Target, the glycine cleavage system H protein of Aromatoleum aromaticum: MSNVPAELKYTKSHEWIRVEADGSLTIGVTDHAQEALGDVVFLELPEAGRQLAAGEACAVIESVKAASDIYAPVDGEVIASNQDAVDAPESVNADAYAAWLFKLKPANAGDVAALLDAQGYQAEIANA

Starting binder, a nanobody: DVQLVESGGGLVQPGGSLRLSCAASGFTFSDYIMGWFRQAPGKEREFIGTITARVARPWYAVSEKGRFTISRDNSKNTLYLQMNSLRPEDTAVYYCARRPPGIVAEDYDYWGQGTLVTVSS

Here is the predicted structure of the unmutated complex.
């Protein structure tokens, strides 16, 4: 049974989002996603300064059995990417919620309100 | 309307090469993972590989051994399959397909009509 922390926001494409105290967003892939992917072997993350549109494919995660895109949850600017995760992609399997991938400064702070809460994401993955 | 149209198939001798194209329209091609499949006569459809959207990172089924290369040109809304060192067992109808967004999605929601590749002397 996949872990879905109550304090995070989620997308239907299986990203988790933590809203930081300063309003920036930290993004990774859910525990459900890493289970479905299997052993993660490669990450490519967006560079700081890149402008993203909501729903834009902005990063790649590859496992032993699949390669997939990671999507921007809201409009915003990339402010950091986690090089430690790129250097050790298996960290995503070890703890998906500790293995953050990139951070955004959202263009509109209110956009996060449209993201799924944990209950909504639980419903999404239960219906899949 | 989402449309995928394969082209580039034909008759080729063993050891030869072909480049297949898949022209896409009716959607934002650069946001979708695309896949290539084939179906030989009397056999089930076989997965060849995928390519991710904007980064364009290919992933190949175990059996490919480096003879096929998947690429894309997002400015032309076109997916490619370069096939080298062709063998008679590569004879099949080749299909491109679109994968819906999502890390765990494994279904393809739109398919082309296919292009026939025949490898024979």
């Amino acid at each position: 049974m996949s872990n879905v922390p109550a304090e995070l926001k989620y997308t239907k494409s299986h990203e988790w989002i933590r809203v930081e105290a300063d309003g920036s967003l930290t993004i990774g892939v859910t525990d459900h996603a890493q289970e479905a992917l299997g052993d993660v072997v490669f990450l490519e993350l967006p560079e700081a300064g890149r402008q993203l549109a909501a729903g834009e494919a902005c990063a790649v995660i590859e496992s032993v059995k699949a390669a997939s895109d990671i999507y921007a949850p809201v409009d915003g600017e990339v402010i950091a990417s986690n090089q430690d995760a790129v250097d050790a992609p298996e960290s995503v399997n070890a703890d998906a919620y500790a293995a953050w991938l990139f951070k955004l400064k959202p263009a509109n702070a209110g956009d996060v309100a449209a993201l799924l809460d944990a209950q909504g994401y639980q419903a999404e993955i239960a219906n899949a | 309307d989402v449309q995928l149209v394969e082209s580039g198939g034909g008759l080729v001798q063993p050891g030869g090469s072909l480049r297949l194209s898949c022209a896409a329209s009716g959607f934002t091609f650069s946001d979708y993972i695309m896949g290539w499949f084939r179906q030989a006569p009397g056999k089930e459809r076989e997965f060849i590989g995928t390519i991710t959207a904007r980064v364009a990172r290919p992933w190949y089924a175990v059996s490919e051994k480096g003879r096929f290369t998947i690429s894309r040109d997002n400015s032309k809304n076109t997916l490619y399959l370069q096939m080298n060192s062709l063998r008679p067992e590569d004879t099949a109808v080749y299909y491109c397909a679109r994968r819906p967004p999502g890390i765990v999605a494994e279904d393809y929601d739109y398919w082309g009509q296919g292009t026939l590749v025949t490898v024979s002397s």

The site centres on the target's strands from Cys58 to Tyr71, where hydrophobic Val60 and Ala67 mix with acidic Glu62 and Asp69. The binder's CDR2 loop covers much of this surface, CDR1 meets target Tyr71, and CDR3 reaches target Val29 and helical Ala33, Ala36 and Leu37.

All structures and outcomes here are computed predictions, with no experiment behind them. Each round swaps binder residues in the template, the best design so far. Numbering is sequential along each chain and follows no antibody scheme.

## Round 1

Problem: What do A53K in CDR2 and I103M in CDR3 do together?

Solution: The variant ranks far worse. In the template, Ala53 hydrogen-bonds through its backbone to target Asp69, and Ile103 nestles against target Val29, Ala33 and Leu37. The variant cannot be placed reliably, so neither longer side chain can be singled out.

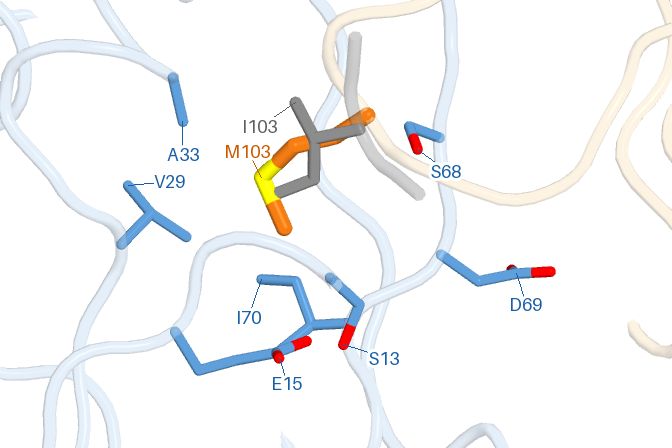
I103M near target Val29, Ala33 and Ser68, with the old side chain gray, the new one orange and target residues blue. Throughout, dashed lines are the polar contacts of just the one model drawn; the description keeps to bonds found in a majority of the models.

## Round 2

Problem: How does R57K, which keeps a positive charge in CDR2, fare?

Solution: The modelled interface deteriorates. Lysine preserves the salt bridge to target Glu62 and the contact with Phe42, but loses Val60. Arginine's broad, flat tip probably covers this partly hydrophobic, partly acidic patch better.

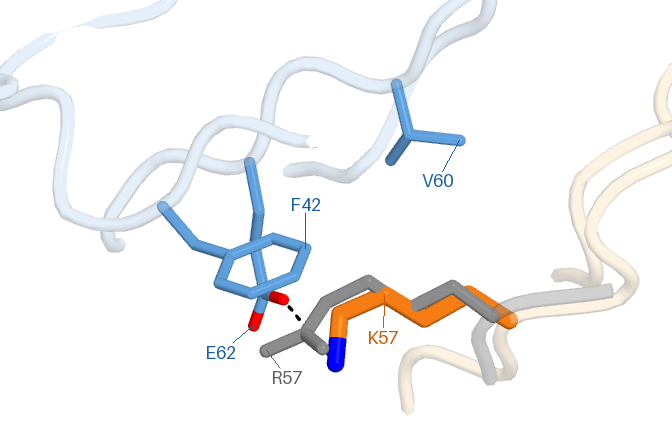
R57K beside target Phe42, Val60 and Glu62.

## Round 3

Problem: What follows from D31N in CDR1 with A53G in CDR2?

Solution: The design ranks better and becomes the template. Binder Asn31 keeps the backbone hydrogen bond to target Tyr71, touches Glu56 and adds bonds to the backbone of Gly55 and Ala57. Its amide can donate hydrogen bonds, which aspartate's carboxylate cannot. Binder Gly53 retains the backbone bond to target Asp69. Either swap could supply the gain.

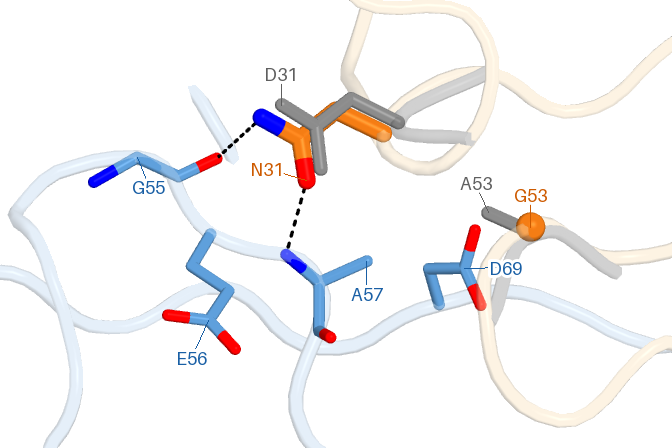
D31N and A53G with target Gly55, Glu56, Ala57 and Asp69.

## Round 4

Problem: How does the template respond to I33H in CDR1 and I103T in CDR3?

Solution: Its modelled interface deteriorates sharply. Binder Ile33 rests on target Ser68 and Asp69, and binder Ile103 on the hydrophobic patch around target Val29. The more polar replacements may give up that packing, but the variant's placement is too uncertain to tell.

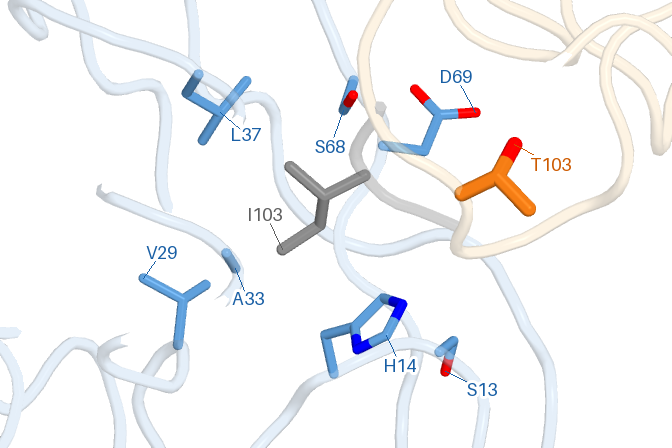
I103T among target His14, Val29, Ala33 and Leu37.

## Round 5

Problem: Where do V55L in CDR2 and P101W in CDR3 leave the design?

Solution: It ranks worse. Binder Leu55 adds target Ala59 to valine's contacts with Glu44 and Val60. Binder Trp101 keeps target Tyr71 and also reaches Ser13 and Gly55. The contacts grow, so they do not explain the decline.

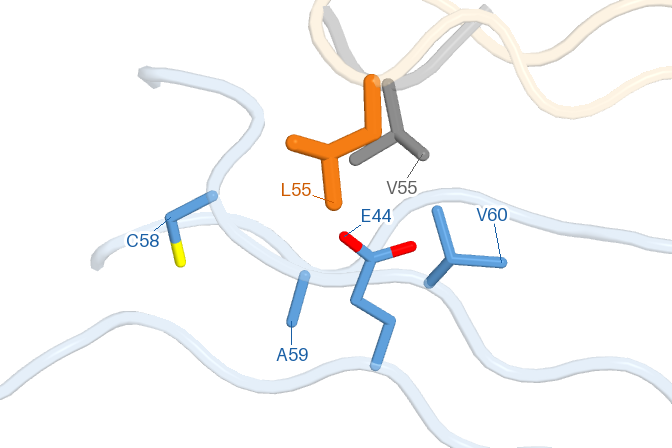
V55L beside target Glu44, Ala59 and Val60.

## Round 6

Problem: What is the effect of V55S and R57N, both in CDR2?

Solution: The pair ranks far worse. Binder Ser55 only grazes target Glu44 and Val60. Binder Asn57 hydrogen-bonds to target Glu44 but gives up the Glu62 salt bridge and the packing against Phe42 and Val60. Short polar side chains seem unable to cover this hydrophobic surface.

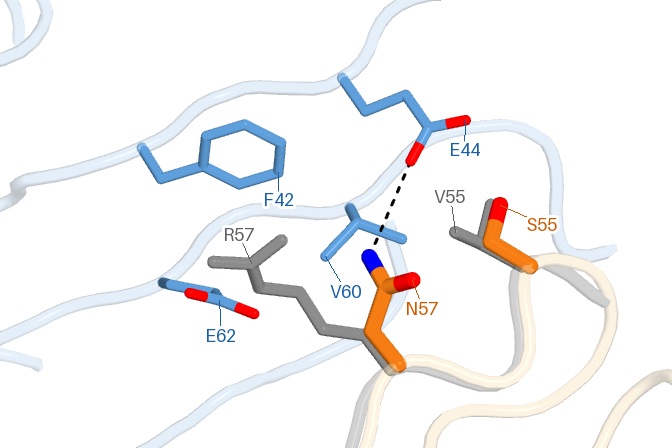
V55S and R57N with target Phe42, Glu44, Val60 and Glu62.

## Round 7

Problem: How do N31H in CDR1 and R57Y in CDR2 compare with the template?

Solution: The modelled interface deteriorates greatly. Binder His31 loses asparagine's hydrogen bonds to target Gly55, Ala57 and Tyr71. Binder Tyr57 still covers target Phe42 and Val60, but offers Glu62 a hydrogen bond in place of a salt bridge. Both losses may matter.

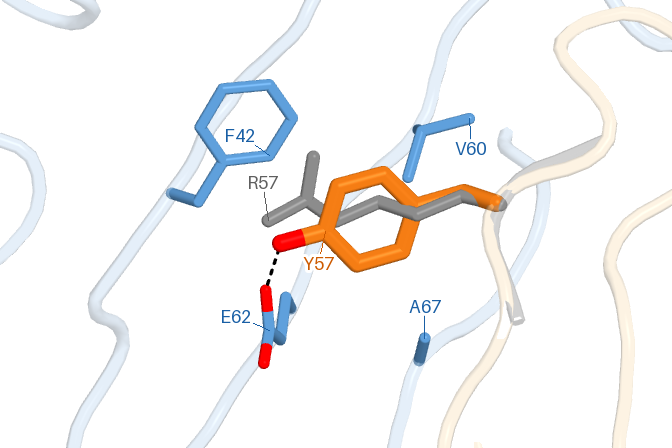
R57Y near target Phe42, Val60, Glu62 and Ala67.

## Round 8

Problem: What does V55I do on its own in CDR2?

Solution: The modelled interface improves, and the swap joins the template. Binder Ile55 keeps target Glu44 and Val60 and extends to Ala59. Isoleucine adds a carbon while retaining valine's branch next to the backbone, which plausibly fills space without disturbing the loop.

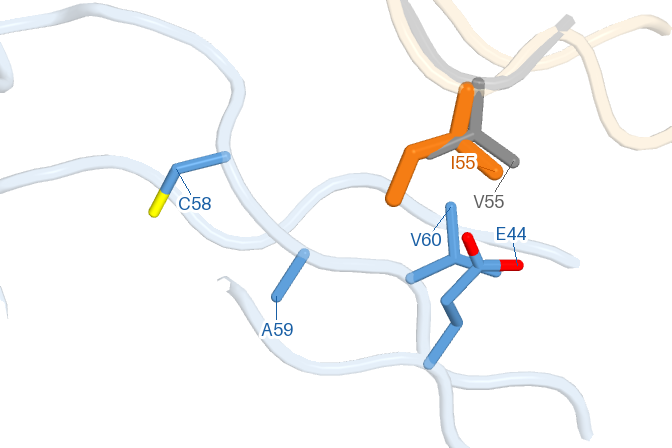
V55I against target Glu44, Ala59 and Val60.

## Round 9

Problem: What comes of the neighbouring CDR1 swaps N31Y and Y32W?

Solution: The result ranks far worse. In the template, Asn31 bonds to the target backbone at Gly55 and Ala57, while binder Tyr32 only brushes target Asp69. Larger rings may crowd this edge, though no dependable model of the complex emerges to show it.

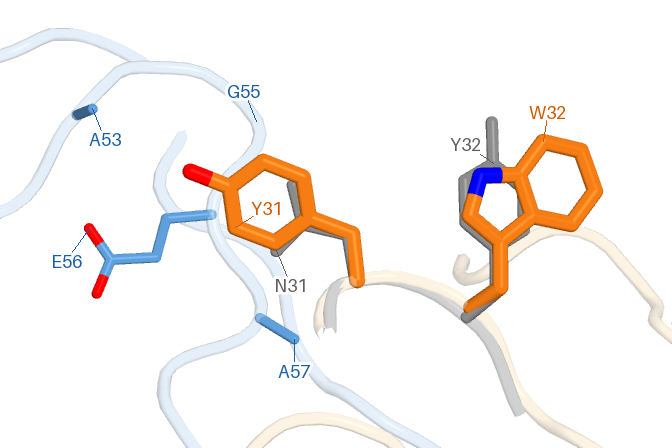
N31Y and Y32W laid onto the template's pose, near target Ala53, Gly55, Glu56 and Ala57.

## Round 10

Problem: How does I33V in CDR1 combine with P101R in CDR3?

Solution: The combination ranks better, and both swaps carry forward. Binder Val33 largely withdraws from target Ser68 and Asp69. Binder Arg101 keeps target Tyr71 and hydrogen-bonds to the backbone of Gly55, which proline's side chain cannot do. Binder Arg99 also gains a bond to the backbone of target Ala67. These bonds may explain the gain, but neither swap is tested alone.

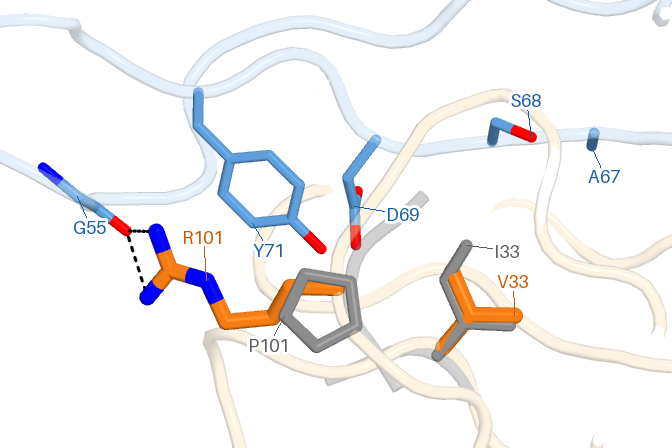
I33V and P101R with target Gly55, Ala67, Ser68, Asp69 and Tyr71.

## Round 11

Problem: Does I103L, an exchange of isomers in CDR3, change the ranking?

Solution: The design ranks about the same, and the template keeps Ile103. Leucine still meets target His14, Val29 and Ala33, but loses Leu37 and the backbone bond to Ser68. The patch appears to tolerate another hydrophobic shape of equal size.

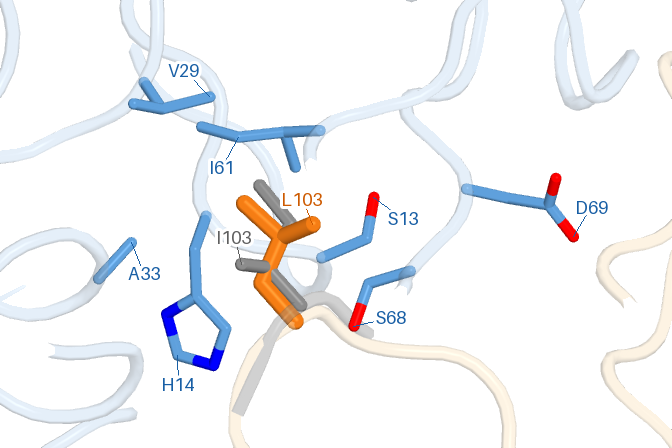
I103L among target His14, Val29, Ala33 and Ser68.

## Round 12

Problem: What happens with N31Y in CDR1 and R57Y in CDR2?

Solution: The modelled interface deteriorates severely, and the binder sits differently. Its Tyr31 merely skims target Ala67, and its Tyr57 lies against target Val41. The bonds to target Ala57 and Tyr71 and the Glu62 salt bridge vanish, suggesting that they help set the original orientation.

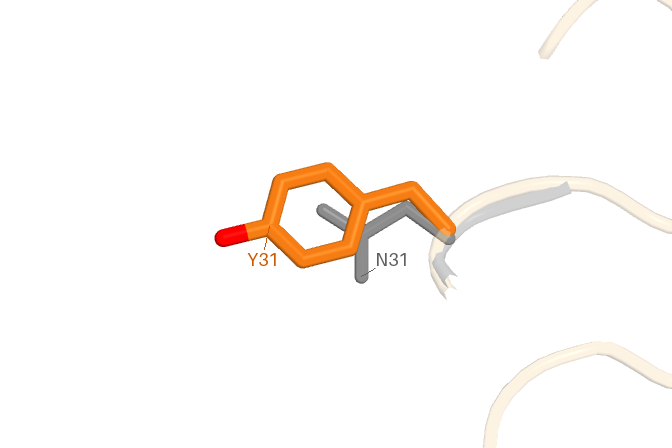
N31Y with the old binder laid onto the new pose, where no target residue is close enough to draw.

## Round 13

Problem: How do G53H in CDR2 and R101S in CDR3 fare?

Solution: They rank far worse, with no trustworthy placement on the target. Histidine may not fit where binder Gly53 approaches target Asp69, and serine is probably too short to replace arginine at target Gly55 and Tyr71. Both explanations remain tentative.

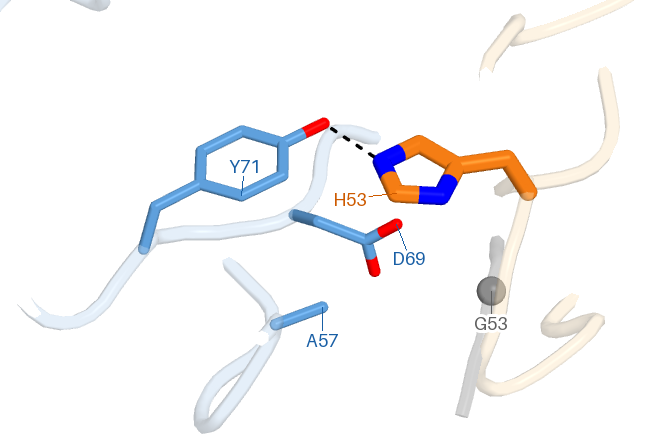
G53H near target Ala57, Asp69 and Tyr71.

## Round 14

Problem: What do Y32S in CDR1 and I55L in CDR2 bring?

Solution: The modelled interface deteriorates markedly, for reasons the contacts do not reveal. Binder residue 32 stays at the fringe of target Asp69, and binder Leu55 meets target Glu44, Ala59 and Val60 just as isoleucine does. Tyrosine may support the loop, or leucine's branching may fit less well.

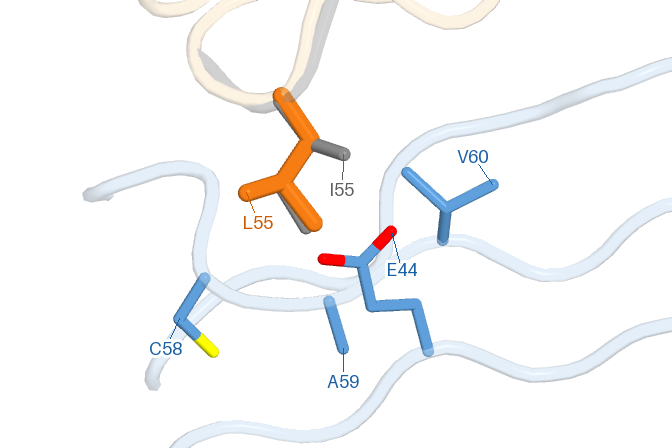
I55L beside target Glu44, Ala59 and Val60.

## Round 15

Problem: How does the single CDR2 swap T52N turn out?

Solution: It ranks far worse. Asparagine gains hydrogen bonds to target Asp69 and the Ser68 backbone, but loses threonine's packing against Ala67 and Ser68. Binder Arg57 also leaves target Val60, and binder Ile103 and Val104 leave target His14. The new bonds seem to come at the cost of the wider fit.

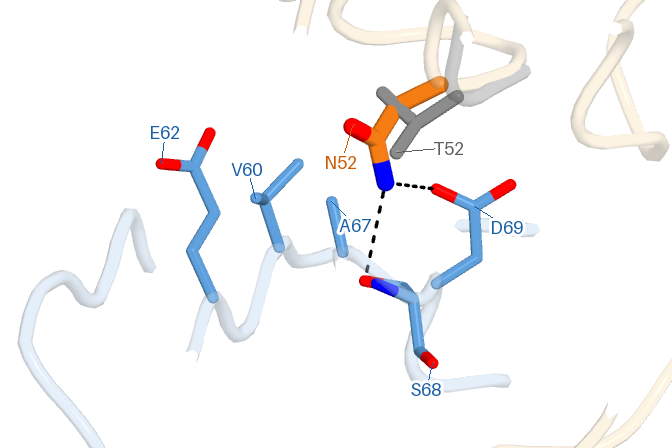
T52N with target Val60, Ala67, Ser68 and Asp69.

## Round 16

Problem: What results from G53K and R57F within CDR2?

Solution: The variant ranks far worse. Binder Lys53 lies along target residues Ala57 to Val60, but brings its positive charge near target Arg50. Binder Phe57 loses target Phe42, Val60 and the Glu62 salt bridge. Repulsion and lost attraction may both contribute.

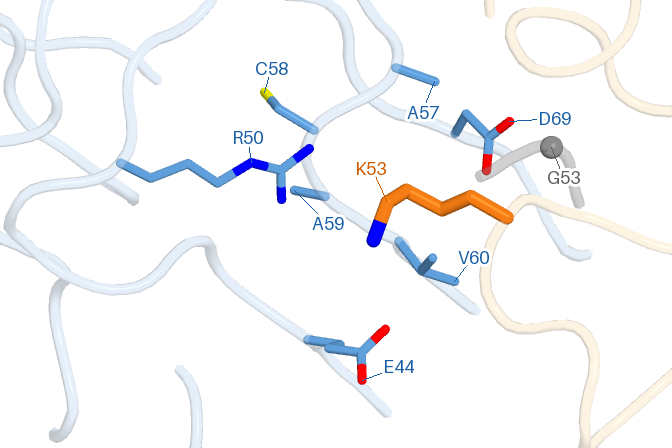
G53K near target Arg50, Ala57, Val60 and Asp69.

## Round 17

Problem: What does I55V, a return to the starting CDR2 residue, do in this template?

Solution: The modelled interface deteriorates, so Ile55 stays. Valine holds target Glu44 and Val60 but no longer reaches Ala59. Although binder Trp59 gains a bond to the backbone of target Ser63, the result agrees with round 8 in favoring isoleucine.

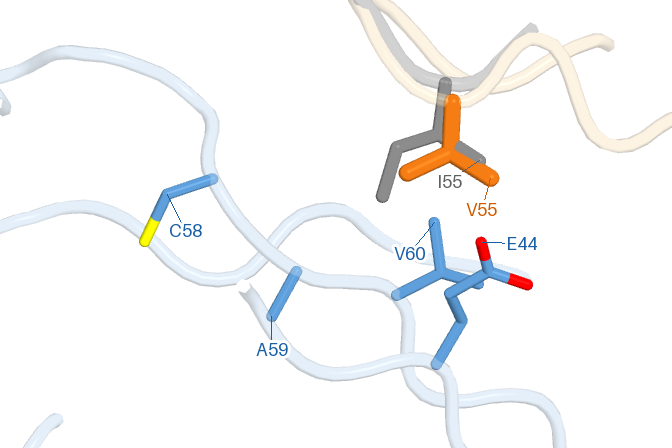
I55V against target Glu44, Ala59 and Val60.

## Round 18

Problem: How does N31D, which restores the starting residue in CDR1, compare?

Solution: The ranking is essentially unchanged, and the template keeps Asn31. Aspartate still bonds to target Ala57 and Tyr71, though it loses the packing against Glu56. This hints that A53G matters more in round 3, but the template has changed since then.

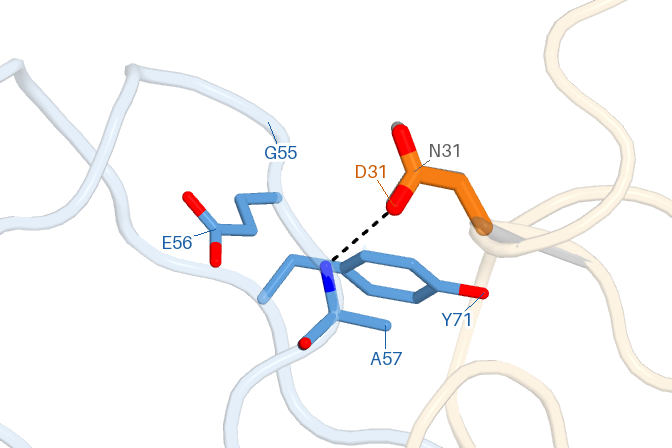
N31D with target Gly55, Glu56, Ala57 and Tyr71.

## What the target wants

The best design carries D31N, I33V, A53G, V55I and P101R: DVQLVESGGGLVQPGGSLRLSCAASGFTFSNYVMGWFRQAPGKEREFIGTITGRIARPWYAVSEKGRFTISRDNSKNTLYLQMNSLRPEDTAVYYCARRPRGIVAEDYDYWGQGTLVTVSS

It ranks far better than the start, and its interface is predicted with confidence.

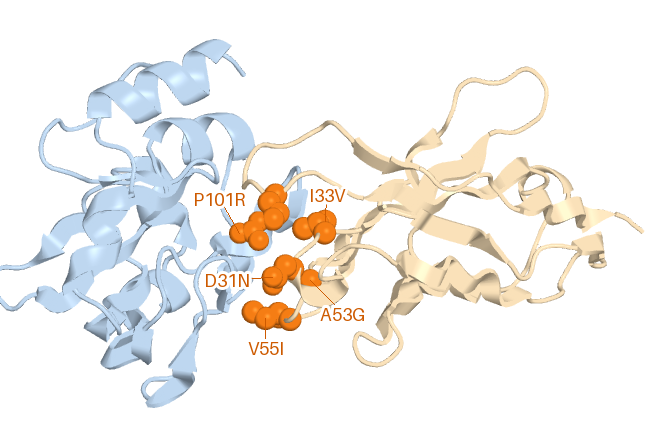
The whole final complex, with the target pale blue, the binder pale orange and side chains that differ from the start as orange spheres.

In CDR2, the predictions favor a close fit around target Val60. Binder Thr52 ranks above asparagine, Ile55 above valine, and Arg57, which combines packing with a salt bridge to target Glu62, above lysine. A small residue appears to suit binder position 53, whose backbone bonds to target Asp69. Binder Arg54 pairs with target Glu56, and binder Trp59 covers target Glu62 and Lys65 to Ala67, though neither is varied.

In CDR3, the predictions favor isoleucine or leucine at position 103, against target His14, Val29 and Ala33, with binder Val104 alongside. Binder Arg99 and Arg101 supply hydrogen bonds to the target backbone. In CDR1, position 31 accepts asparagine or aspartate, both compact enough to bond near target Ala57 and Tyr71.

The predictions disfavor designs with rings at binder position 31, bulky residues at 53, serine or leucine at 55, or a replacement for Tyr32, although all of these come from paired swaps. Every design without binder Arg57 ranks worse. Added contacts alone do not ensure a better modelled interface, especially when they displace existing packing.